# Fitting a helical minibinder to an alphaproteobacterial acyltransferase

This site on an acyltransferase from Alphaproteobacteria poses a mixed chemical problem. Its strands expose tryptophan and isoleucine side chains, while the adjoining loops present arginines, histidines, an aspartate and several small residues. A binder has to cover nonpolar surface while accommodating the charged and hydrogen-bonding groups around it. All structures and outcomes described here are computed, and none has been tested experimentally.

Target sequence: MIGKKAPKLVVRADVNITSSKNLTLGHDVSINHGTFLLCEGGLQIGDFVSIAHNTSIITTEHSYSDPDIPIKYQPIQRLPVVIGSNIWIGSRVTILAGVRIANGTIVAAGSVVTKSIEIENTIVGGIPARHIKMRL

Starting binder, 70 residues: MSREEKKQDLLEGLAEDKEFSEFMLGVGSEIAKEAEDEGNEELKQLAHQLMLTEIEAYREFKQKVEDFVQ

Predicted complex (target, then binder):
Amino acid sequence: MIGKKAPKLVVRADVNITSSKNLTLGHDVSINHGTFLLCEGGLQIGDFVSIAHNTSIITTEHSYSDPDIPIKYQPIQRLPVVIGSNIWIGSRVTILAGVRIANGTIVAAGSVVTKSIEIENTIVGGIPARHIKMRL
Amino acid sequence: MSREEKKQDLLEGLAEDKEFSEFMLGVGSEIAKEAEDEGNEELKQLAHQLMLTEIEAYREFKQKVEDFVQ
């Protein structure tokens, strides 16, 4: 690359981002309509990432196991999410708190990612999301 | 945002979604074929379910866009 270009960012209408001060984005990120980024726990997104419509990324988790406290009053835990680079996240995906997604991952539409995806360059999908095949 | 600006924004978002959908349907079909060849019925059903989910999500989003621009 002979010259530097300014970071490209596309955030479509009806995207909701909470606590945006806790969101960091790399270069060339697109976020499609209806997507919800709950960033209270921290959200990092790398370079060349596409997030399709109506996806949710959650960075907090409600405690529920203390029998002496009504569930609604148990503490909120902040668990950062880290999305790498060169990633395509399909529509209607849910990514749960504390998840890390390795570079080069494709997440199929409708998936619920409950655990980190540690293998680079993979295609994952399902509820819960699991490795399906290598992209490369 | 003006109505024309929102219309263009929706059309661009739909075009991006279509590109992903076409790619993933191809991937899903390949996975289903491999699962069939290996006798892996569970993976075959997962691949088909992922493909159906992709189709529905695209159609729903496309309809939402068409309703707005008409």
């Amino acid at each position: 690359m002979i010259g530097k270009k300014a970071p490209k960012l596309v955030v479509r209408a009806d995207v909701n981002i909470t606590s945006s001060k806790n969101l960091t984005l790399g270069h060339d990120v697109s976020i499609n309509h209806g997507t919800f980024l709950l960033c209270e726990g921290g959200l990092q997104i790398g370079d060349f990432v596409s997030i399709a419509h109506n996806t949710s990324i959650i960075t907090t988790e409600h405690s529920y196991s203390d029998p002496d406290i009504p569930i609604k009053y148990q503490p909120i835990q902040r668990l950062p999410v880290v999305i790498g680079s060169n990633i395509w996240i399909g529509s209607r995906v849910t990514i749960l708190a504390g998840v890390r997604i390795a570079n080069g991952t494709i997440v199929a539409a409708g998936s619920v990612v409950t655990k980190s995806i540690e293998i680079e360059n993979t295609i994952v999908g399902g509820i819960p999301a699991r490795h399906i095949k290598m992209r490369l | 945002m003006s109505r024309e600006e929102k219309k263009q924004d929706l059309l661009e978002g739909l075009a991006e979604d279509k590109e992903f959908s076409e790619f993933m349907l191809g991937v899903g079909s390949e996975i289903a074929k491999e699962a069939e060849d290996e006798g892996n019925e569970e993976l075959k059903q997962l691949a088909h379910q992922l493909m159906l989910t992709e189709i529905e999500a695209y159609r729903e989003f496309k309809q939402k866009v068409e309703d707005f621009v008409q």

The starting binder meets the target with two helices. On the first, Asp9 and Glu12 form salt bridges with target Arg12, and Asp17 hydrogen-bonds to target His53. The binder's Phe20, Phe23 and Met24 cover the patch around target Trp88, Ile106 and Ala108. On the second helix, Ala57 and Glu60 meet target Arg92, and Phe61 rests against target His33 and His53.

## Mutant 1: D9E/D17H

The D9E/D17H mutant's predicted affinity seems lower than that of the starting design, which remains the running best. Binder Asp9 pairs with target Arg12 and hydrogen-bonds to target His33 and the Ala13 backbone, while binder Asp17 engages target His53. The mutant cannot be placed reliably on the target, so its contacts are unknown. Lengthening one acid and replacing the other may disturb these polar interactions.

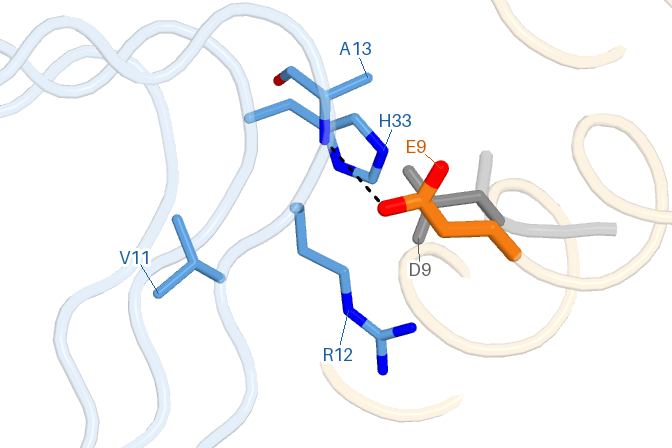
D9E beside target Arg12, Ala13 and His33, with the old side chain in gray, the new one in orange and target residues in blue. Each close-up shows one of several predicted models, with close polar atoms joined by dashes; the text follows the consensus of the predictions, so the two can differ.

## Mutant 2: D9Q/L50F/E60I

Our calculations indicate that D9Q/L50F/E60I disfavors complex formation, and the edits are dropped. Binder Gln9 keeps the hydrogen bond to the target Ala13 backbone but cannot form a salt bridge with target Arg12. Binder Ile60 likewise gives up the bridge to target Arg92, and position 50 moves from target Ala108 and Gly125 to Ile132. Removing charge partners of the arginines plausibly outweighs a new bridge between binder Lys6 and target Asp14, although the edits cannot be separated.

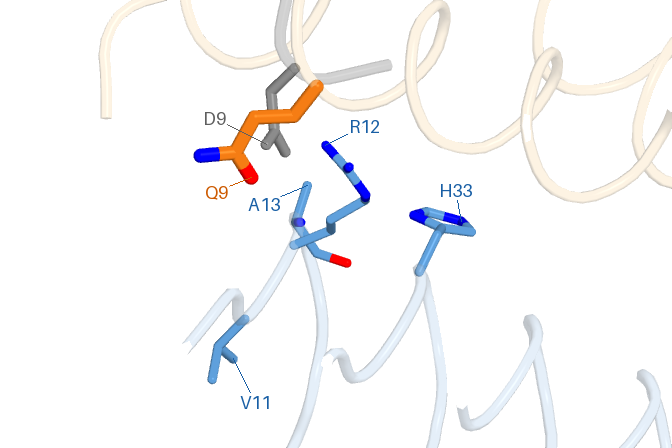
D9Q with target Val11, Arg12, Ala13 and His33.

## Mutant 3: K6Y/E42A

Here K6Y/E42A raises predicted binding, and both edits enter the running best. Binder Lys6 has no persistent partner, whereas Tyr6 lies against target Ala13 and Asp14 and hydrogen-bonds to the latter. Binder Ala42 gives up only a marginal contact with target Arg130, and the backbone of binder Gly13 loses its hydrogen bond to target Asn32. A ring tipped with a hydroxyl may suit this partly polar loop, though the tyrosine is not tested alone.

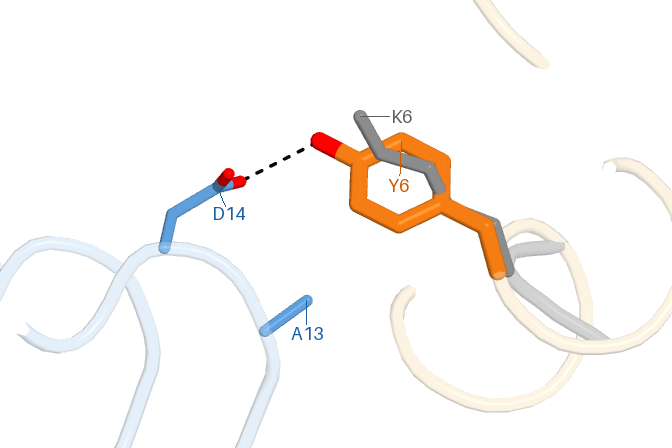
K6Y with target Ala13 and Asp14.

## Mutant 4: L10R/E12D/M24L

Under L10R/E12D/M24L, predicted affinity falls sharply, and the running best stands. Binder Arg10 stays against target His33 and adds a salt bridge to target Asp14, but binder Tyr6 stops packing against that aspartate. The shorter binder Asp12 scarcely reaches target Arg12, and binder Leu24 keeps target Ala108 while losing Ile106. The new salt bridge evidently does not compensate for the other changes, and the loss cannot be assigned to one edit.

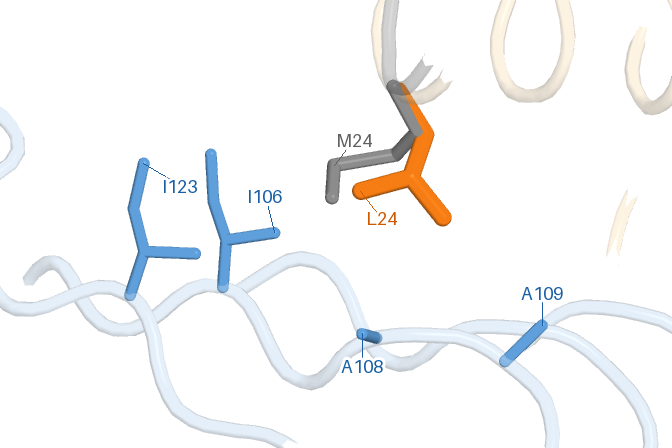
M24L with target Ile106, Ala108, Ala109 and Ile123.

## Mutant 5: E56K/E60D

The E56K/E60D mutant's computed affinity appears about the same as that of the running best, so neither edit is kept. Binder position 56 only grazes target Arg92, whether it carries glutamate or lysine. Binder Asp60 preserves the salt bridge to that arginine despite being a methylene shorter, which suggests that this pairing tolerates either acid.

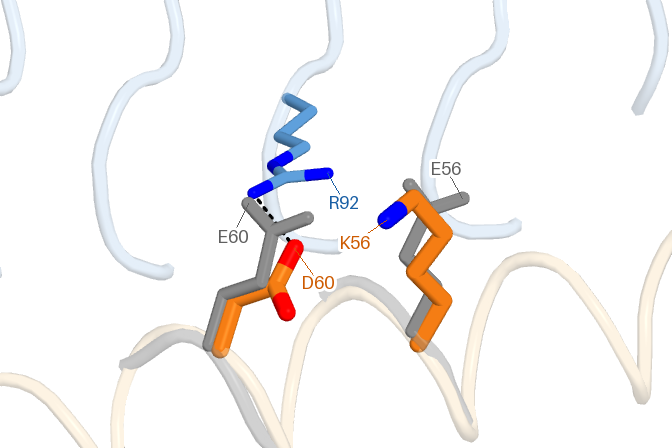
E60D and E56K with target Arg92.

## Mutant 6: F61E

The calculations indicate that F61E disfavors the complex, and it is discarded. Binder Phe61 spans target His33 and His53, while Glu61 touches only His53. Binder Asp17 also shifts its hydrogen bond from target His53 to Asn32. This single edit suggests that the histidines are better served by a broad aromatic surface than by another carboxylate.

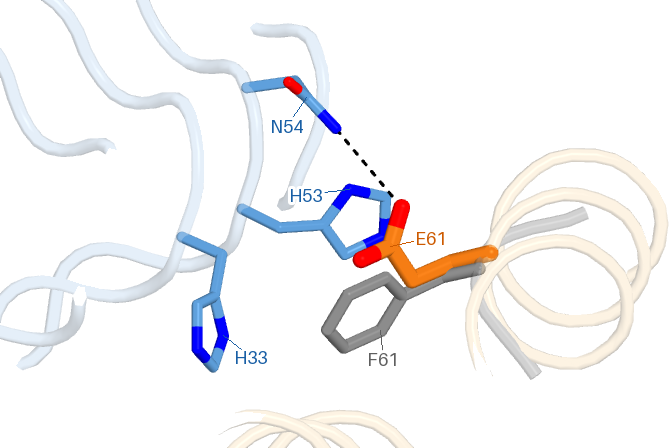
F61E with target His33, His53 and Asn54.

## Mutant 7: E30T/E60D/F61Y

Here E30T/E60D/F61Y greatly lowers predicted binding and is not carried forward. Binder position 30 has little contact with target Lys133 before or after, and binder Asp60 still pairs with target Arg92. Binder Tyr61 keeps both histidine contacts and adds hydrogen bonds to target Asn32 and His33, while binder Leu46 leaves target Ile132. These contacts do not explain so large a drop. The earlier tolerance of E60D points toward the other edits or their combination.

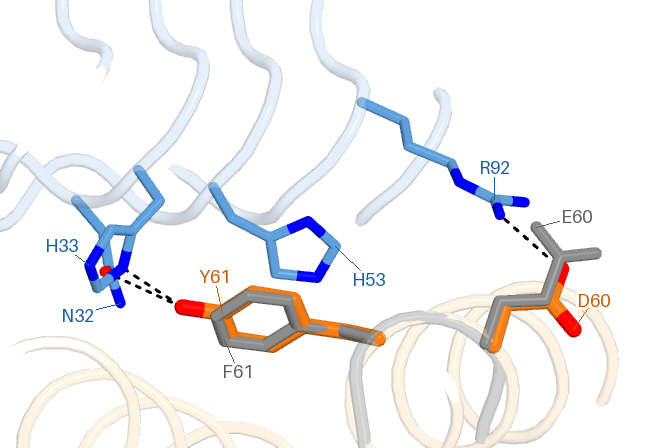
F61Y and E60D with target Asn32, His33, His53 and Arg92.

## Mutant 8: A57R/E60Q

Under A57R/E60Q, modelled affinity drops steeply, and both edits are set aside. In the running best, binder Ala57 sits against target Arg92 and binder Glu60 balances its charge. The mutant has no dependable bound structure to inspect. Repulsion is a reasonable inference, since the edits put a positive charge beside the target arginine while removing its acidic partner.

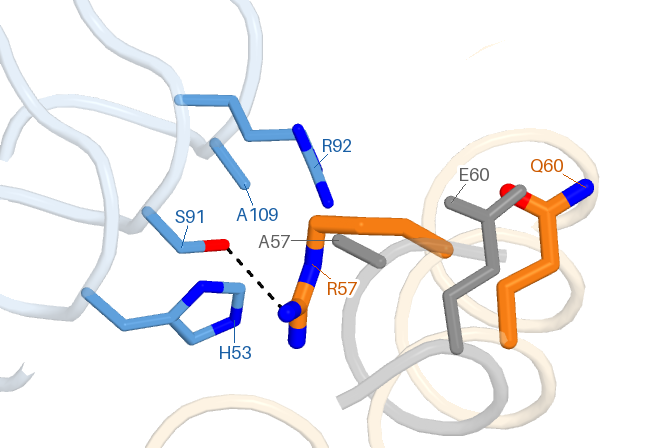
A57R and E60Q with target His53, Ser91, Arg92 and Ala109.

## Mutant 9: F61W

The F61W mutant seems to match the running best in predicted affinity, so phenylalanine stays. Binder Trp61 covers the same target residues, His33 and His53, consistent with a preference for an aromatic face there. The larger ring finds no new partner. Elsewhere, binder Asp17 loses its hydrogen bond to target His53, and binder Leu46 loses contact with target Ile132.

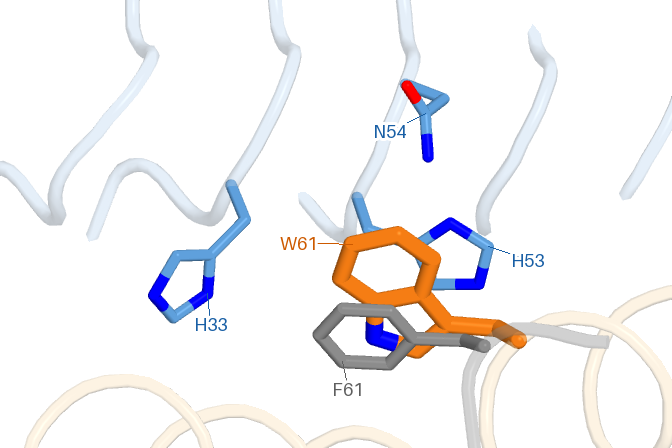
F61W with target His33, His53 and Asn54.

## Mutant 10: D17Y/F20V/A57N

By our calculations, D17Y/F20V/A57N makes complex formation less favorable, and the running best is unchanged. Binder Tyr17 lies across target Ala52, His53 and Ser91, trading the hydrogen bond to His53 for one to Ser91. Binder Asn57 also bonds to that serine and still touches target Arg92. Shrinking binder Phe20 to valine keeps target Trp88 but gives up Gly90 and Ile106. The new polar contacts may not repay the lost carboxylate and nonpolar coverage.

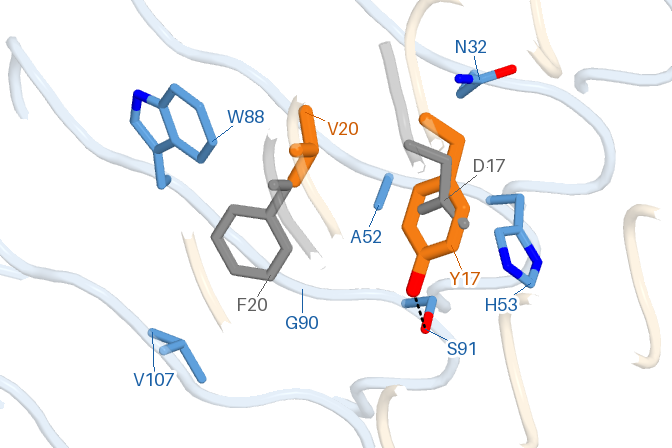
D17Y and F20V with target Ala52, His53, Trp88, Gly90 and Ser91.

## Mutant 11: A57I

Here A57I strengthens predicted binding and joins the running best. Binder Ile57 keeps alanine's contact with target Arg92 and extends to target Ala109. Its branched hydrocarbon probably fills the space between them without adding a charge or a polar group that needs a partner.

The wider interface also adjusts. Binder Asp17 gains a hydrogen bond to target Ser91, binder Leu46 moves from target Ile132 to Arg130, and binder Leu50 picks up target Ile132. Binder Met24 and Thr53 lose target Ile106 and Ala109, respectively. The benefit belongs to this edit, but may not be wholly local.

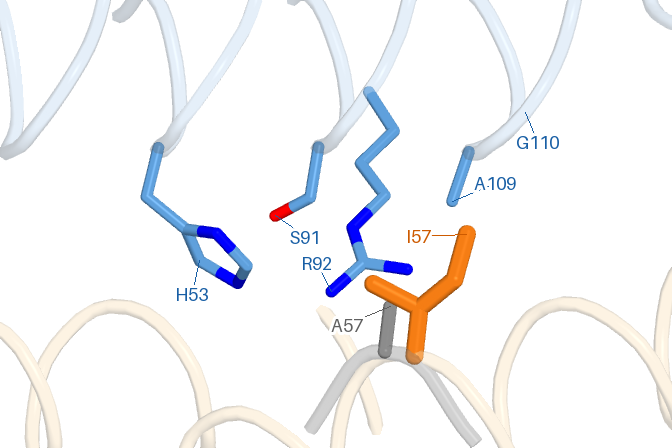
A57I with target Ser91, Arg92, Ala109 and Gly110.

## Mutant 12: L10Y/V27I/L46R

Under L10Y/V27I/L46R, predicted affinity goes up, and all three edits are carried forward. Binder Tyr10 retains the contact with target His33 and adds packing and a hydrogen bond at target Asp14. Binder Ile27 meets target Ile123, as valine does. Binder Arg46 exchanges packing against target Arg130 for a hydrogen bond to the target His131 backbone, although this brings the two positive charges close. Binder Leu50 meanwhile leaves target Gly125 and Ile132. The added interactions plausibly outweigh these costs, but no edit can take individual credit.

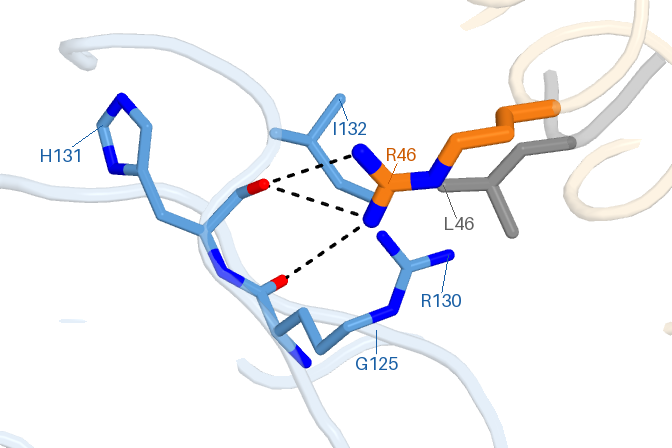
L46R with target Gly125, Arg130, His131 and Ile132.

## Mutant 13: E12D/F23L

The E12D/F23L mutant's predicted affinity appears level with that of the running best, and it is not adopted. Shortening binder Glu12 again removes its salt bridge with target Arg12, while binder position 23 shifts from target Ile106 to Trp88. Binder Asp9 and Glu16 also pair with that arginine in the running best, which may make Glu12 dispensable. This tolerance hints that E12D alone does not account for the large loss in mutant 4.

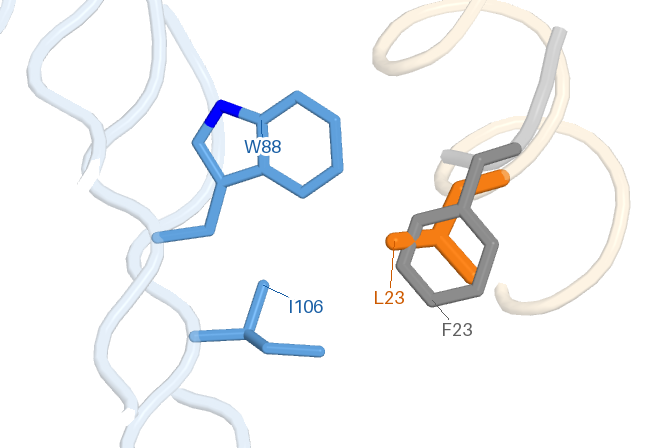
F23L with target Trp88 and Ile106.

## Mutant 14: F20M/A42E

Our calculations find F20M/A42E roughly neutral toward complex formation, leaving the running best in place. Binder Phe20 by now contacts only target Trp88, and the flexible Met20 reaches both that residue and target Ala52. The restored binder Glu42 only brushes target Arg130. Methionine thus appears able to supply comparable nonpolar coverage, unless the edits offset each other.

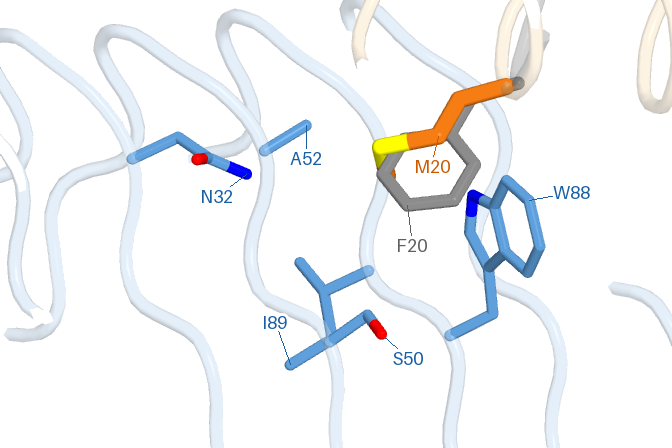
F20M with target Ala52, Trp88 and neighboring residues.

## Mutant 15: G13S

Here G13S weakens predicted binding, so glycine is retained. Binder Gly13 sits just at the edge of contact with target Arg12 and His33, whereas serine presses against that histidine and hydrogen-bonds to it. Binder Asp9 then loses its backbone hydrogen bond to target His33, binder Phe61 leaves the same residue, and binder Tyr10 stops packing against target Asp14. Despite some gains, including a bond from binder Glu16 to target Asn32, even a small side chain seems to crowd this region.

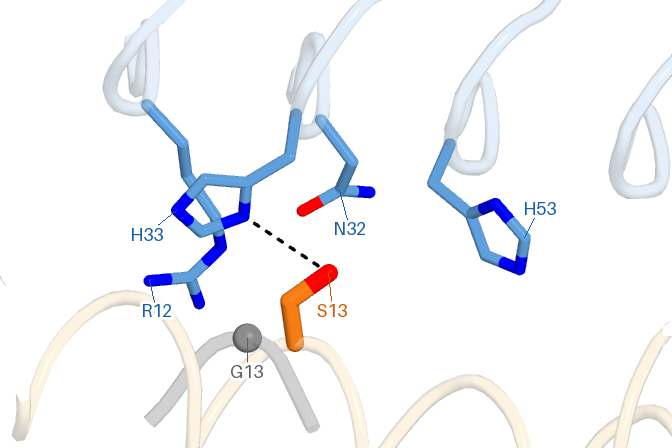
G13S with target Arg12, Asn32, His33 and His53.

## Mutant 16: F20M/G26D

Under F20M/G26D, computed affinity holds about steady, and neither edit is kept. Binder Met20 again adds target Ala52 to the Trp88 contact, and binder Leu50 regains target Gly125 and Ile132. Binder position 26 has no lasting partner as either glycine or aspartate, which probably explains why it tolerates the charge.

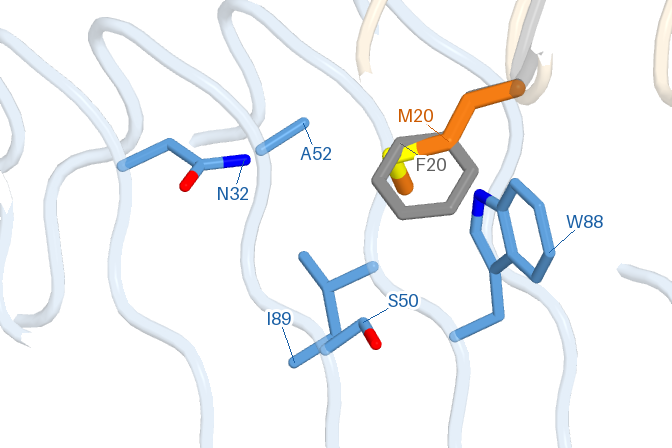
F20M among target Asn32, Ser50, Ala52, Trp88 and Ile89.

## Mutant 17: F20M

With F20M alone, predicted affinity seems the same as that of the running best, and phenylalanine stays. Binder Met20 touches target Ala52 and Trp88, and binder Leu50 recovers the same contacts as in mutant 16. Isolating the edit suggests that A42E and G26D are nearly neutral too. That in turn makes K6Y the likelier source of the gain in mutant 3, although the backgrounds differ.

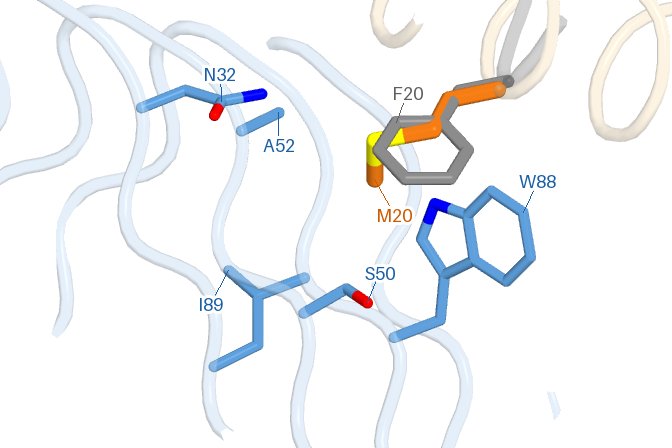
F20M beside target Ser50, Ala52 and Trp88.

## Mutant 18: E22K/M24A

The calculations indicate that E22K/M24A has little effect on complex formation, and the edits are not retained. Binder position 22 makes no sustained contact with either charge. Trimming binder Met24 to alanine removes its contacts with target Ile106 and Ala108, and binder Ile27 leaves target Ile123. Binder Leu50 returns to target Gly125 and Ile132, which may compensate, or the methionine may contribute less than its contacts suggest.

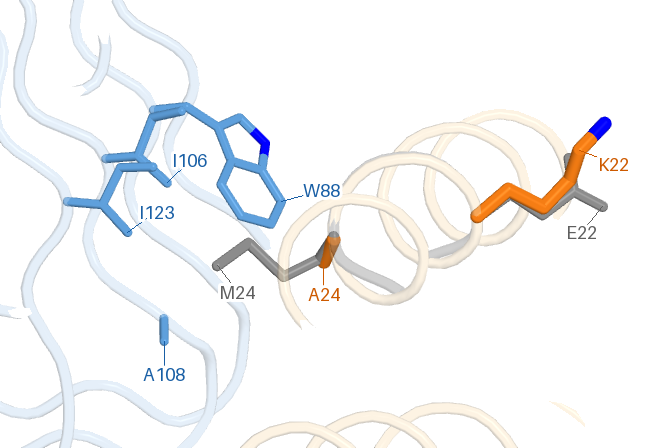
M24A and E22K with target Trp88, Ile106, Ala108 and Ile123.

## Mutant 19: E16D

Here E16D keeps predicted binding about steady, and the running best retains glutamate. Either acid at binder position 16 forms a salt bridge with target Arg12. Unlike position 12, this position is apparently close enough for the shorter side chain to reach.

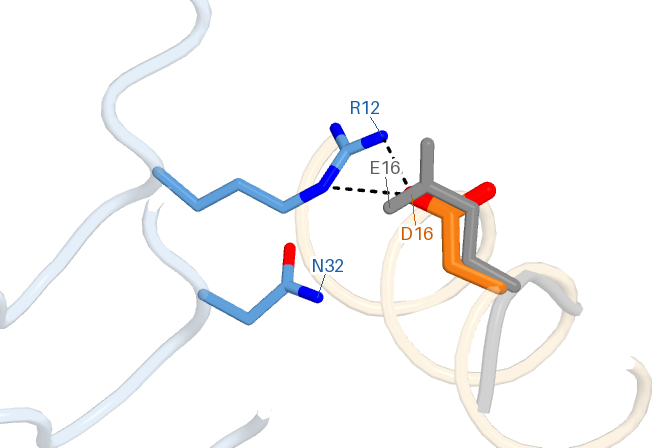
E16D with target Arg12 and Asn32.

## Final design: K6Y/L10Y/V27I/E42A/L46R/A57I

The best design overall is mutant 12, which includes the edits from mutants 3 and 11. It is predicted to bind far better than the starting design, and its interface is modelled with confidence.

Final sequence: MSREEYKQDYLEGLAEDKEFSEFMLGIGSEIAKEAEDEGNEALKQRAHQLMLTEIEIYREFKQKVEDFVQ

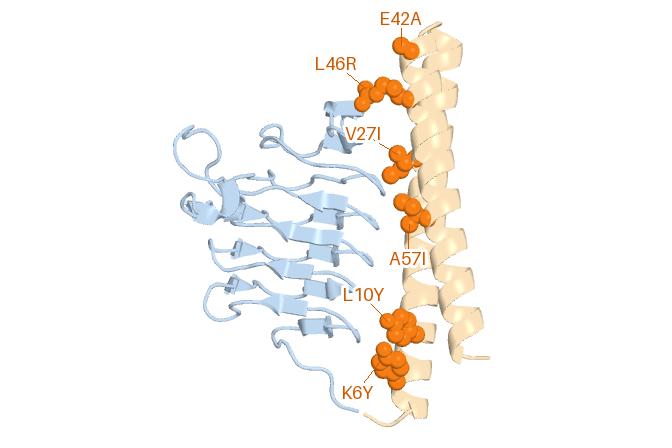
The whole final complex, with the target in pale blue, the binder in pale orange and side chains that differ from the start as orange spheres.

## What this target wants from a binder

The predictions favor acids facing target Arg12 and Arg92. Binder Asp9 and an acid at position 60 are worth preserving, as is Asp17 beside target His53, although each is removed only alongside other edits. Either glutamate or aspartate is tolerated at binder positions 12, 16 and 60.

Around the target's Asp14, His33 and His53, the favored binder carries tyrosines at 6 and 10, glycine at 13, and phenylalanine or tryptophan at 61. Isoleucine at binder position 57, against target Arg92 and Ala109, is the one gain traced to a single edit. Binder Tyr10, Ile27 and Arg46 are supported only as a group.

The nonpolar patch around target Trp88 and Ile106 appears more forgiving, accepting methionine at binder position 20 and, in combined edits, leucine at 23 or alanine at 24. The predictions argue against serine at binder position 13, glutamate at 61, and arginine at 57 together with loss of the acid at 60. L10R and F61Y also call for caution: each adds polar contacts, yet each belongs to a mutant with much weaker predicted binding.